Fitting a nanobody to a bacterial glutaredoxin

This site on glutaredoxin from an Acidobacteriota bacterium posed a mixed chemical problem. Aromatic and aliphatic side chains lay beside acidic ones, so a binder had to cover greasy surface while leaving charged groups with either water or a suitable partner. All structures and binding effects described here came from computation, and none was measured in an experiment.

Target sequence: MSSELKQQVEDLIVNNPVHVFMKGTPEWPQCGFSKATCDALRSIDVQFTATNVLEDLDDYRATLLDVAAWPTIPQVFIGGDFVGGCDIVLEMLRNGELEEKIGALTEE

Starting nanobody: EVQLVESGGGLVQAGGSLRLSCVASGIIGKYNVLAWYRQPPGNERDWVATIDLLQSFYADSVKGRFTVSRDNAKNTLYLQMNSLEPEDTATYYCWDTKRKIWGQGTLVTVSS

A model of the two together, with the target as the first chain:
């Protein structure tokens, strides 16, 4: 695990209100879980940024495990907080809590 | 502020079992991802297990032997360690991924 990659990952998390580490891109997702995660965010009209971890998959996995203690992709960060992978995001969408978490970013 | 306090460590013979606890001084939200790490003597911290609302994950070296669980009403994280091996000797830490805080650690020593 590179200390340079860890800093880049931490910067992405801090500097982007909603950031998704995924396989592929939002325009061309490369796994079903990554696609479903993007679809969930789009369904509530959320703008988000993404990192395609396939460019250096093993290093991204090791780095994200160290940052979020989470071993799988995708990983969603909202307001700097690790939210979870696909299953948690879909659960939060189903019960309305995803909209609440997103709404909290713009309210006081 | 929230503090994490681990307990349950000690000296145990190989093949034995221990149950670790990590008690939080405040409320841990149901979506918080919590983890156990361990630091063997003279080595770097290693990830052991992670638990969220829906599922748990384990490092390959502990799968089938360790079980992570949580009791949100008590703000407590548990690690059940079975079939302990000398290589499991380490200081065990709990970790709150949201608050980015560690506990003080609890030492587990497994003798052969």
């Amino acid at each position: 695990m590179s200390s340079e990659l860890k800093q880049q990952v931490e910067d992405l998390i801090v500097n982007n209100p909603v950031h998704v580490f995924m396989k592929g891109t939002p325009e061309w997702p490369q796994c079903g879980f990554s696609k479903a995660t993007c679809d969930a965010l789009r369904s509530i009209d959320v703008q988000f940024t993404a990192t395609n971890v396939l460019e250096d998959l093993d290093d991204y996995r090791a780095t994200l495990l160290d940052v979020a203690a989470w071993p799988t992709i995708p990983q969603v960060f909202i307001g700097g907080d690790f939210v979870g992978g696909c299953d948690i995001v879909l659960e939060m969408l189903r019960n309305g809590e995803l909209e609440e978490k997103i709404g909290a970013l713009t309210e006081e | 502020e929230v503090q994490l306090v681990e307990s349950g460590g000690g000296l145990v013979q190989a093949g034995g079992s221990l149950r670790l606890s990590c008690v939080a001084s405040g409320i841990i939200g149901k979506y918080n991802v919590l983890a156990w790490y361990r630091q063997p003597p003279g080595n770097e911290r290693d990830w052991v297990a992670t638990i969220d609302l829906l599922q748990s994950f384990y490092a390959d070296s502990v799968k089938g032997r360790f079980t992570v669980s949580r009791d949100n009403a008590k703000n407590t994280l548990y690690l059940q360690m079975n079939s302990l091996e000398p290589e499991d000797t380490a200081t065990y830490y709990c970790w709150d991924t949201k608050r980015k805080i560690w506990g003080q650690g609890t030492l587990v020593t497994v003798s052969s």

Residues were numbered sequentially along each chain, without an antibody numbering scheme. Of the nanobody's binding loops, CDR1 initially met the target's helical Ile88, Met92 and Glu97, CDR2 gathered around the target's loop residue Trp70, and CDR3 reached the target's strand residue Asp81. Every substitution was made in the nanobody, and each design was compared with its parent, the best design up to that point.

1. With Asp52 to Asn and Phe57 to Val, the design was predicted to bind far better and became the parent. Position 52 still lay against target Trp70 and Ile88, while the smaller Val57 kept target Trp70 and Pro71 but gave up Thr72. Binder Gln55 gained contact with Trp70 as binder Val33 lost it. This comparison alone could not divide the credit.

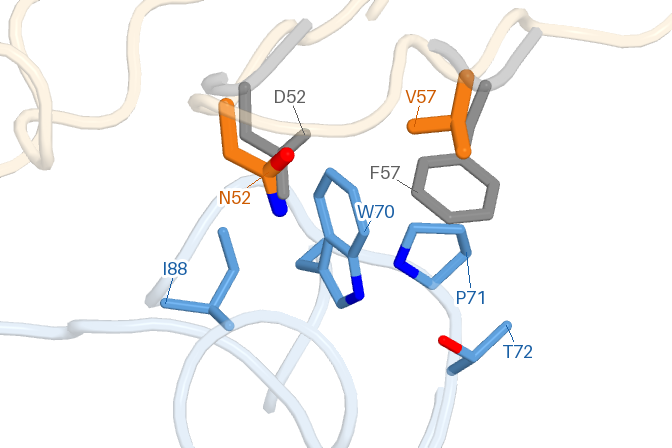
Phe57 to Val and Asp52 to Asn, with old side chains gray, new ones orange, and target Trp70, Pro71, Thr72 and Ile88 blue. Each close-up shows one of several predicted models, with close polar atoms joined by dashes; the text goes by what most predictions agree on, which may be fewer bonds.

2. Leu54 to Tyr was predicted to bind worse and was dropped. Leucine had rested on target Asp87 and Ile88. Tyrosine left Asp87, reached target Glu91 and Met92, and hydrogen-bonded to target Asn95 and Glu97. Binder Tyr31 meanwhile lost its Ile88 contact and its bond to Asn95, suggesting that the tyrosines competed for one patch.

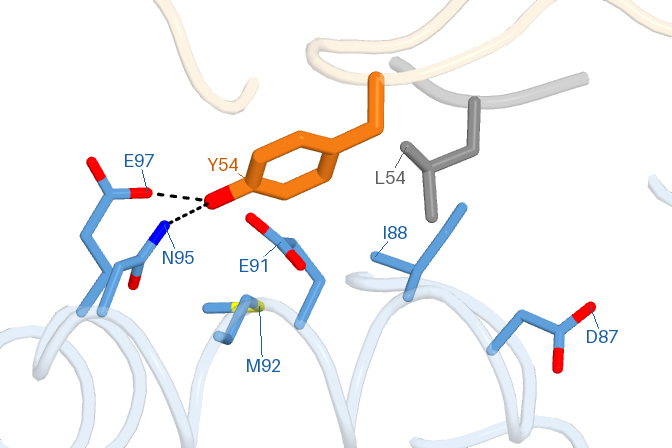
Leu54 to Tyr beside target Asp87, Ile88, Glu91, Met92, Asn95 and Glu97.

3. Changing Lys30 to Gln gave a design predicted to bind more weakly, so lysine stayed. It had formed a salt bridge with target Glu97, whereas neutral glutamine found no lasting partner. Losing that charge pair was the likely cost.

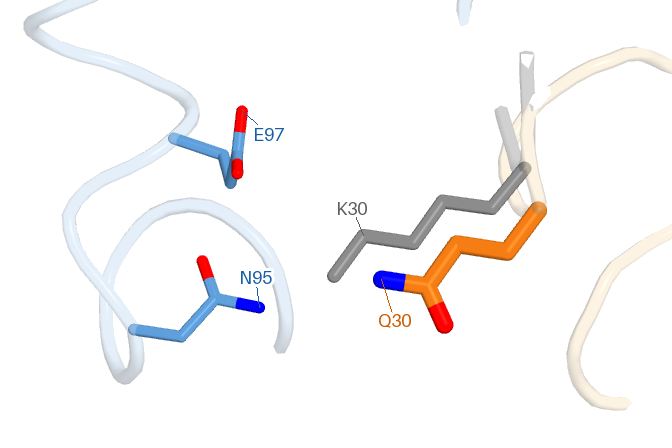
Lys30 to Gln near target Asn95 and Glu97.

4. The design combining Thr50 to Tyr with Gln55 to Phe was predicted to bind far worse. In the parent, Thr50 hydrogen-bonded to the backbone of target Ala69, and both binder residues touched target Trp70. The variant could not be placed reliably on the target, so crowding by the new rings remained a guess.

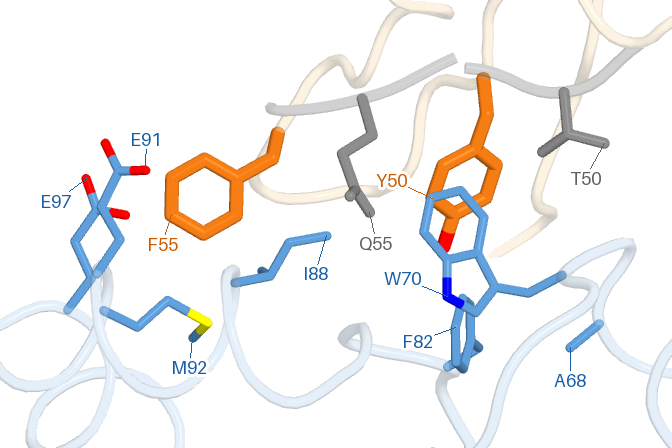
Thr50 to Tyr and Gln55 to Phe, with target residues including Ala68, Trp70, Phe82 and Ile88.

5. Ala35 to Ser together with Leu53 to Asn was predicted to bind far more weakly. Ala35 had only grazed target Ala69, and Leu53 target Ile88 and Glu91. Both replacements added polarity, but no dependable binding arrangement emerged, and such faint contacts did not explain so large a loss.

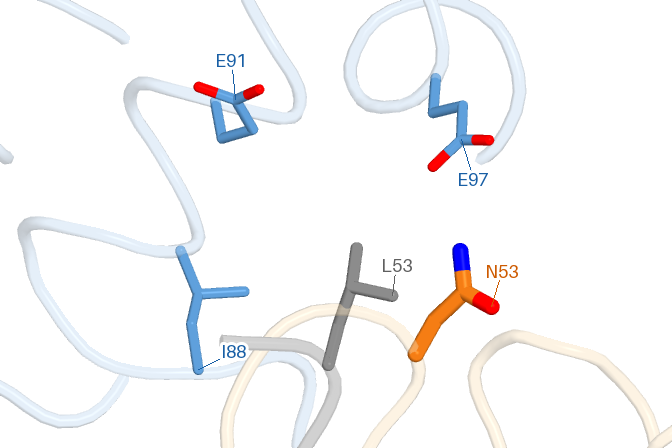
Leu53 to Asn near target Ile88, Glu91 and Glu97.

6. Reverting Asn52 to Asp left predicted binding about the same, and the parent kept asparagine. Either side chain lay against target Trp70 and Ile88. Because this design differed from the start only at position 57, it pointed to Phe57 to Val as the source of the first gain, perhaps through an easier fit against the target loop.

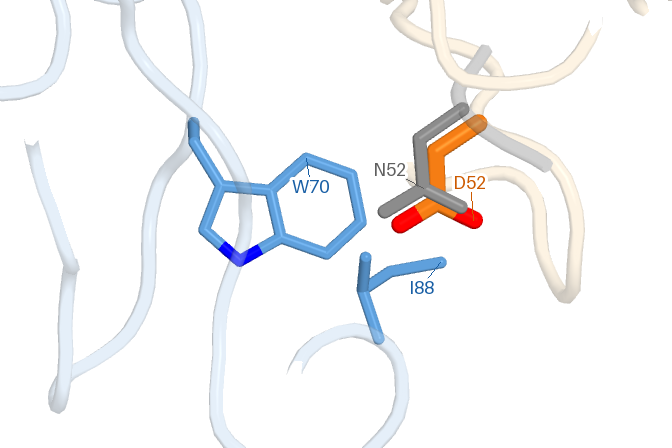
Asn52 to Asp beside target Trp70 and Ile88.

7. Carrying Tyr31 to Glu and Leu53 to Thr, the nanobody was predicted to bind far worse. Tyr31 had covered target Ile88, Met92 and Glu97 while hydrogen-bonding to Asn95 and Glu97. Glutamate held no stable contact, plausibly being repelled by the acidic surroundings. Thr53 merely brushed target Ile88, and its share of the loss was unresolved.

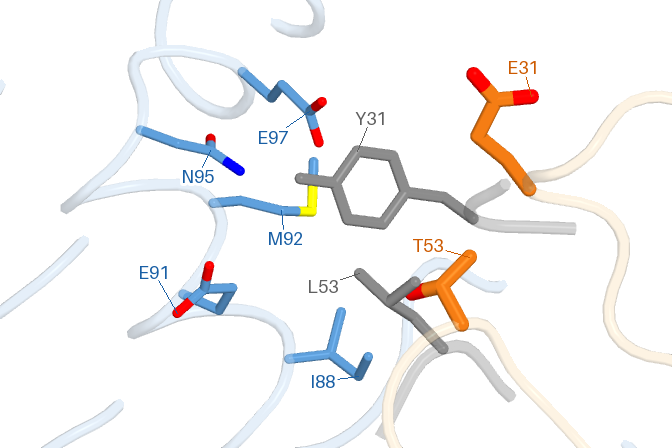
Tyr31 to Glu and Leu53 to Thr with target Ile88, Glu91, Met92, Asn95 and Glu97.

8. Thr97 to Val was predicted to bind more tightly and was carried forward. Threonine had skimmed target Ala68 and Ala69, whereas valine settled against Ala68 and Phe82. Exchanging a hydroxyl for a methyl preserved the shape and probably suited this nonpolar patch. Binder Leu54 also gained contact with target Glu91, and binder Gln55 a hydrogen bond to target Asp87.

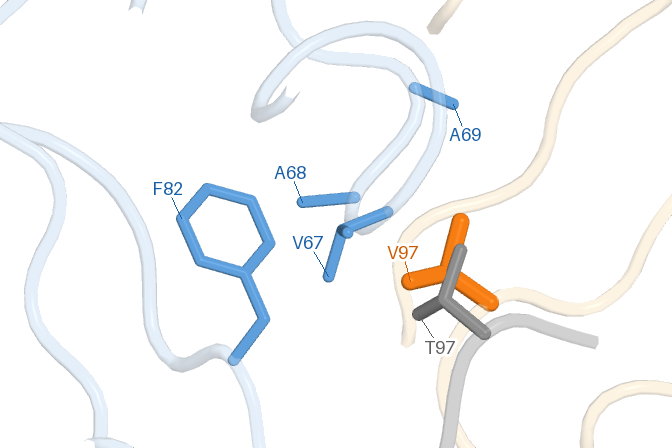
Thr97 to Val among target Val67, Ala68, Ala69 and Phe82.

9. Pairing Gln55 to Glu with Val97 to Asn produced a design predicted to bind worse. Glu55 stayed on target Trp70, but its negative charge now sat near target Asp87 in place of a hydrogen bond. Polar Asn97 kept target Ala68 and lost Phe82. Binder Leu54 and Lys98 also lost packing against target Glu91 and Asp81, respectively. Either substitution could have been responsible.

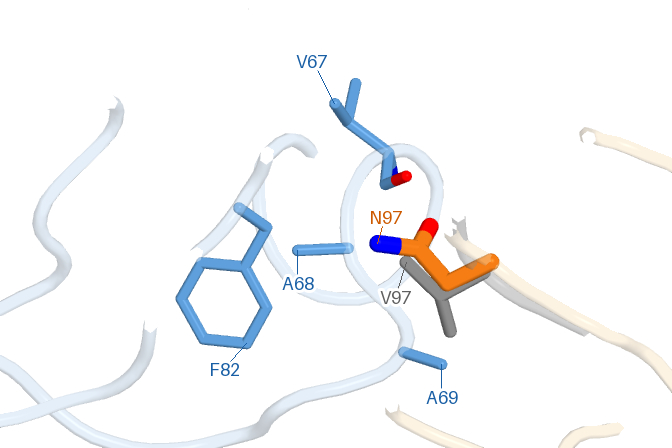
Val97 to Asn among target Val67, Ala68, Ala69 and Phe82.

10. With Asn52 to Met and Val97 to Trp, the design was predicted to bind far more weakly. The parent's compact residues had fitted against target Trp70 and Ile88, and target Ala68 and Phe82, respectively. Added bulk may have disrupted that fit, although the modelled complex was too uncertain to show how.

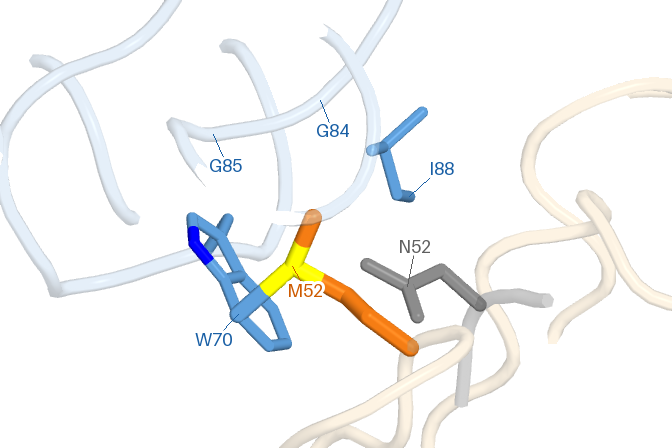
Asn52 to Met near target Trp70, Gly84, Gly85 and Ile88.

11. Val97 to Ile alone was predicted to bind far worse. Isoleucine touched target Ala68 and Ala69 instead of Ala68 and Phe82, and binder Leu54 lost target Glu91. The price of one extra carbon suggested that size and shape mattered here as well as hydrophobicity.

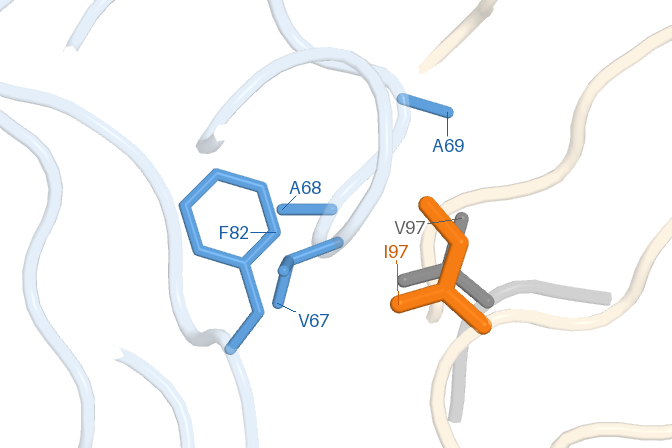
Val97 to Ile beside target Val67, Ala68, Ala69 and Phe82.

12. Asn52 to Tyr plus Val97 to Leu was predicted to bind far more weakly. Tyr52 added contacts with target Phe82 and Val83, including a hydrogen bond to the Val83 backbone, but Leu97 retained only target Ala68. Binder Gln55 gained target Ile88, while binder Tyr31 lost both Ile88 and its bond to target Asn95, and binder Leu54 lost target Asp87. The new contacts apparently failed to repay those displaced.

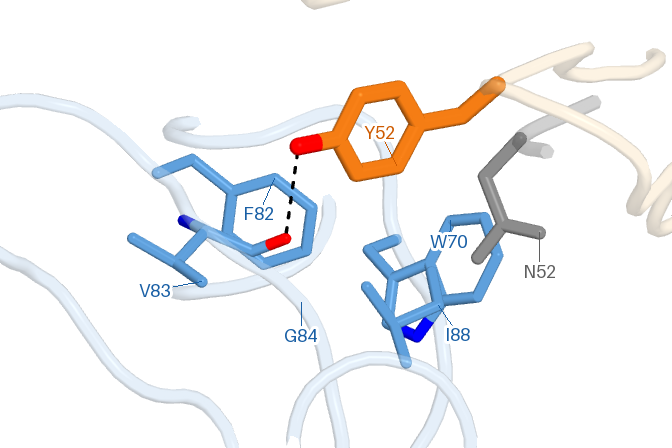
Asn52 to Tyr with target Trp70, Phe82, Val83, Gly84 and Ile88.

13. After Thr50 to Trp, the nanobody was predicted to bind far worse and had no reliable placement. Threonine had nestled against target Ala69 and Trp70, bonding to the Ala69 backbone. An indole was probably too large for that close approach.

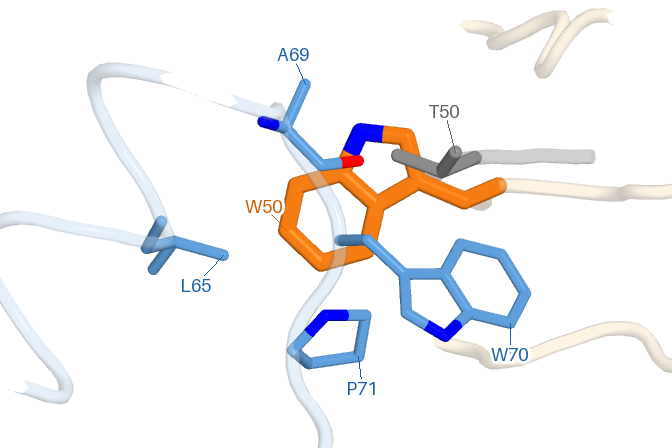
Thr50 to Trp near target Leu65, Ala69, Trp70 and Pro71.

14. The combination of Tyr31 to Leu and Thr50 to Val was predicted to bind far more weakly. Leu31 kept only target Met92. Val50 preserved packing against target Ala69 and Trp70 but lacked the hydroxyl for the backbone bond. Binder Trp47 picked up packing and a backbone hydrogen bond at Ala69, evidently without making up the difference.

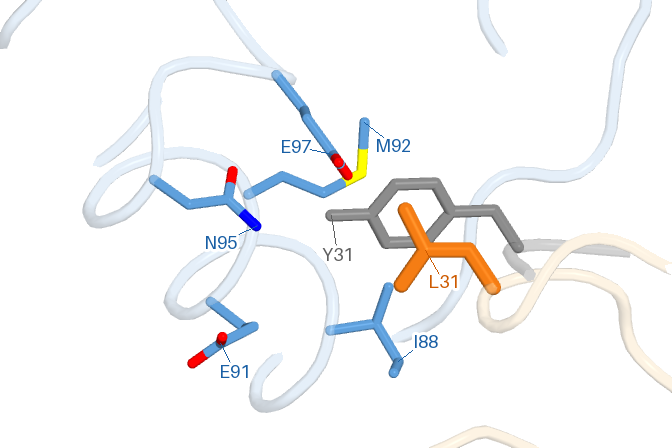
Tyr31 to Leu facing target Ile88, Glu91, Met92, Asn95 and Glu97.

15. With Asn32 to Ser and Val33 to Ile, the design was predicted to bind better and became the parent. Position 32 made no persistent target contact in either form, position 33 stayed against target Phe82, and binder Leu54 lost target Glu91. Isoleucine may have covered the ring more fully, but the contacts did not explain the gain or separate the substitutions.

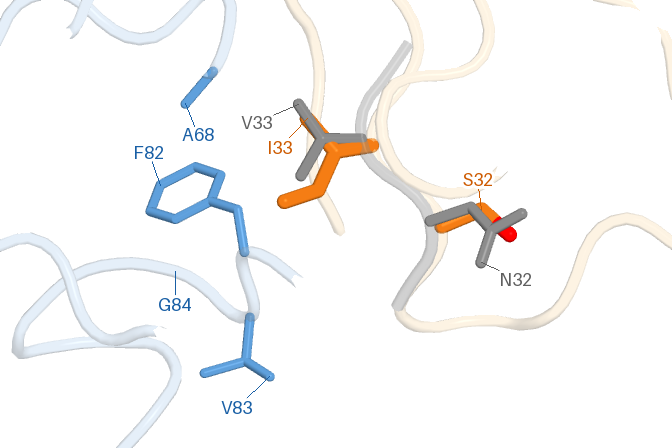
Val33 to Ile and Asn32 to Ser near target Ala68, Phe82, Val83 and Gly84.

16. Lys30 to Arg with Leu53 to Val was predicted to bind worse. Arginine formed its salt bridge with target Glu91 instead of Glu97, and Val53 kept only a light touch on target Ile88. Conserving the charge had not conserved the partner, although the shorter residue at 53 might also have contributed.

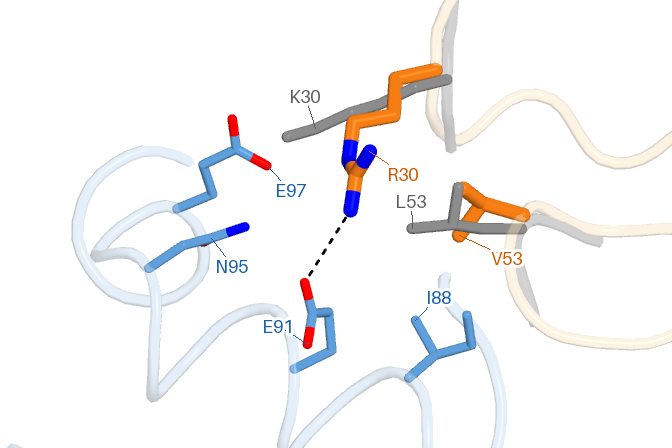
Lys30 to Arg and Leu53 to Val with target Ile88, Glu91, Asn95 and Glu97.

17. Changing Trp95 to Ile yielded a design predicted to bind more weakly. Tryptophan had scarcely reached target Ala69, and isoleucine made no lasting contact. However, binder Val97 lost target Phe82, and binder Lys98 lost its packing and salt bridge with target Asp81. The large ring may therefore have supported the shape of CDR3.

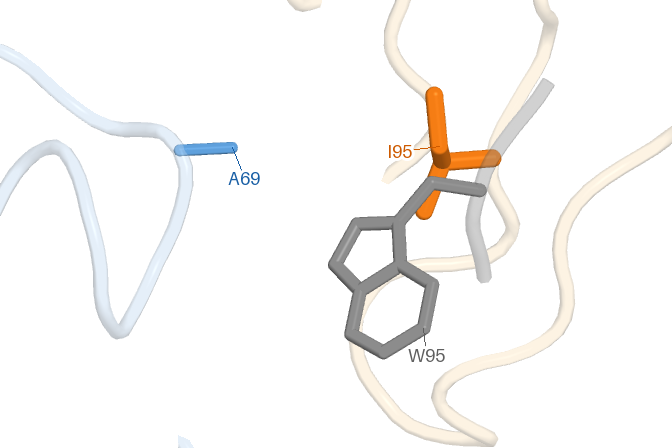
Trp95 to Ile near target Ala69.

18. Tyr31 to Ile was predicted to bind far worse. Tyrosine's packing and hydrogen bonds gave way to a glancing contact with target Glu97. This single substitution agreed with the glutamate and leucine designs, suggesting that the position needed both the ring's reach and its polar tip.

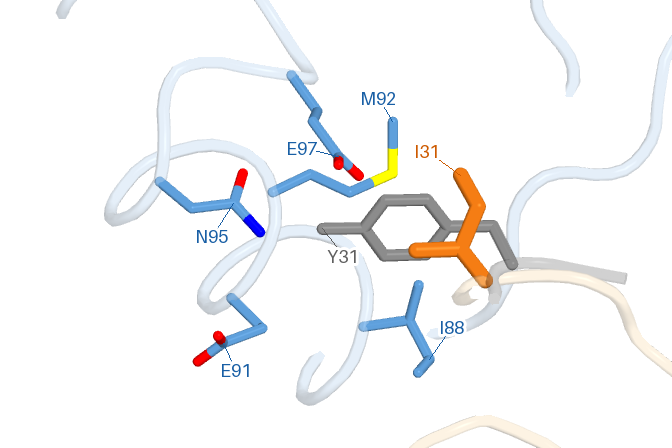
Tyr31 to Ile facing target Ile88, Glu91, Met92, Asn95 and Glu97.

Design 15 was the best overall, carrying Asn32 to Ser, Val33 to Ile, Asp52 to Asn, Phe57 to Val and Thr97 to Val. It was predicted to bind far better than the starting nanobody, with a confidently modelled interface.

Final sequence: EVQLVESGGGLVQAGGSLRLSCVASGIIGKYSILAWYRQPPGNERDWVATINLLQSVYADSVKGRFTVSRDNAKNTLYLQMNSLEPEDTATYYCWDVKRKIWGQGTLVTVSS

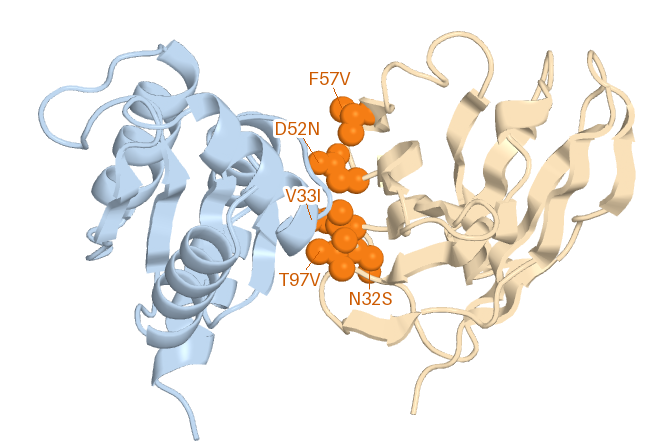
The final complex, with the target pale blue, the binder pale orange, and side chains that differ from the start as orange spheres.

The predictions favored a binder that combined well-placed polar anchors with compact nonpolar packing. The anchors were Tyr31 across target Ile88, Met92, Asn95 and Glu97, Lys30 paired with target Glu97, and the small, hydroxyl-bearing Thr50 at the backbone of target Ala69. Valine suited both position 57, against target Trp70 and Pro71, and position 97, against target Ala68 and Phe82. Binder Ile33, also on Phe82, was favored in company with Ser32. Position 52 accepted asparagine or aspartate, position 54 preferred leucine to tyrosine, and binder Trp95 seemed worth keeping as support.

The predictions disfavored extra bulk at 50 or 97, replacing Tyr31, and removing the charge at 30. Designs with larger residues at 52 or new acids near the target's carboxylates also fared poorly, though always alongside another substitution. Added contacts did not help predicted binding when they came at the expense of the anchors.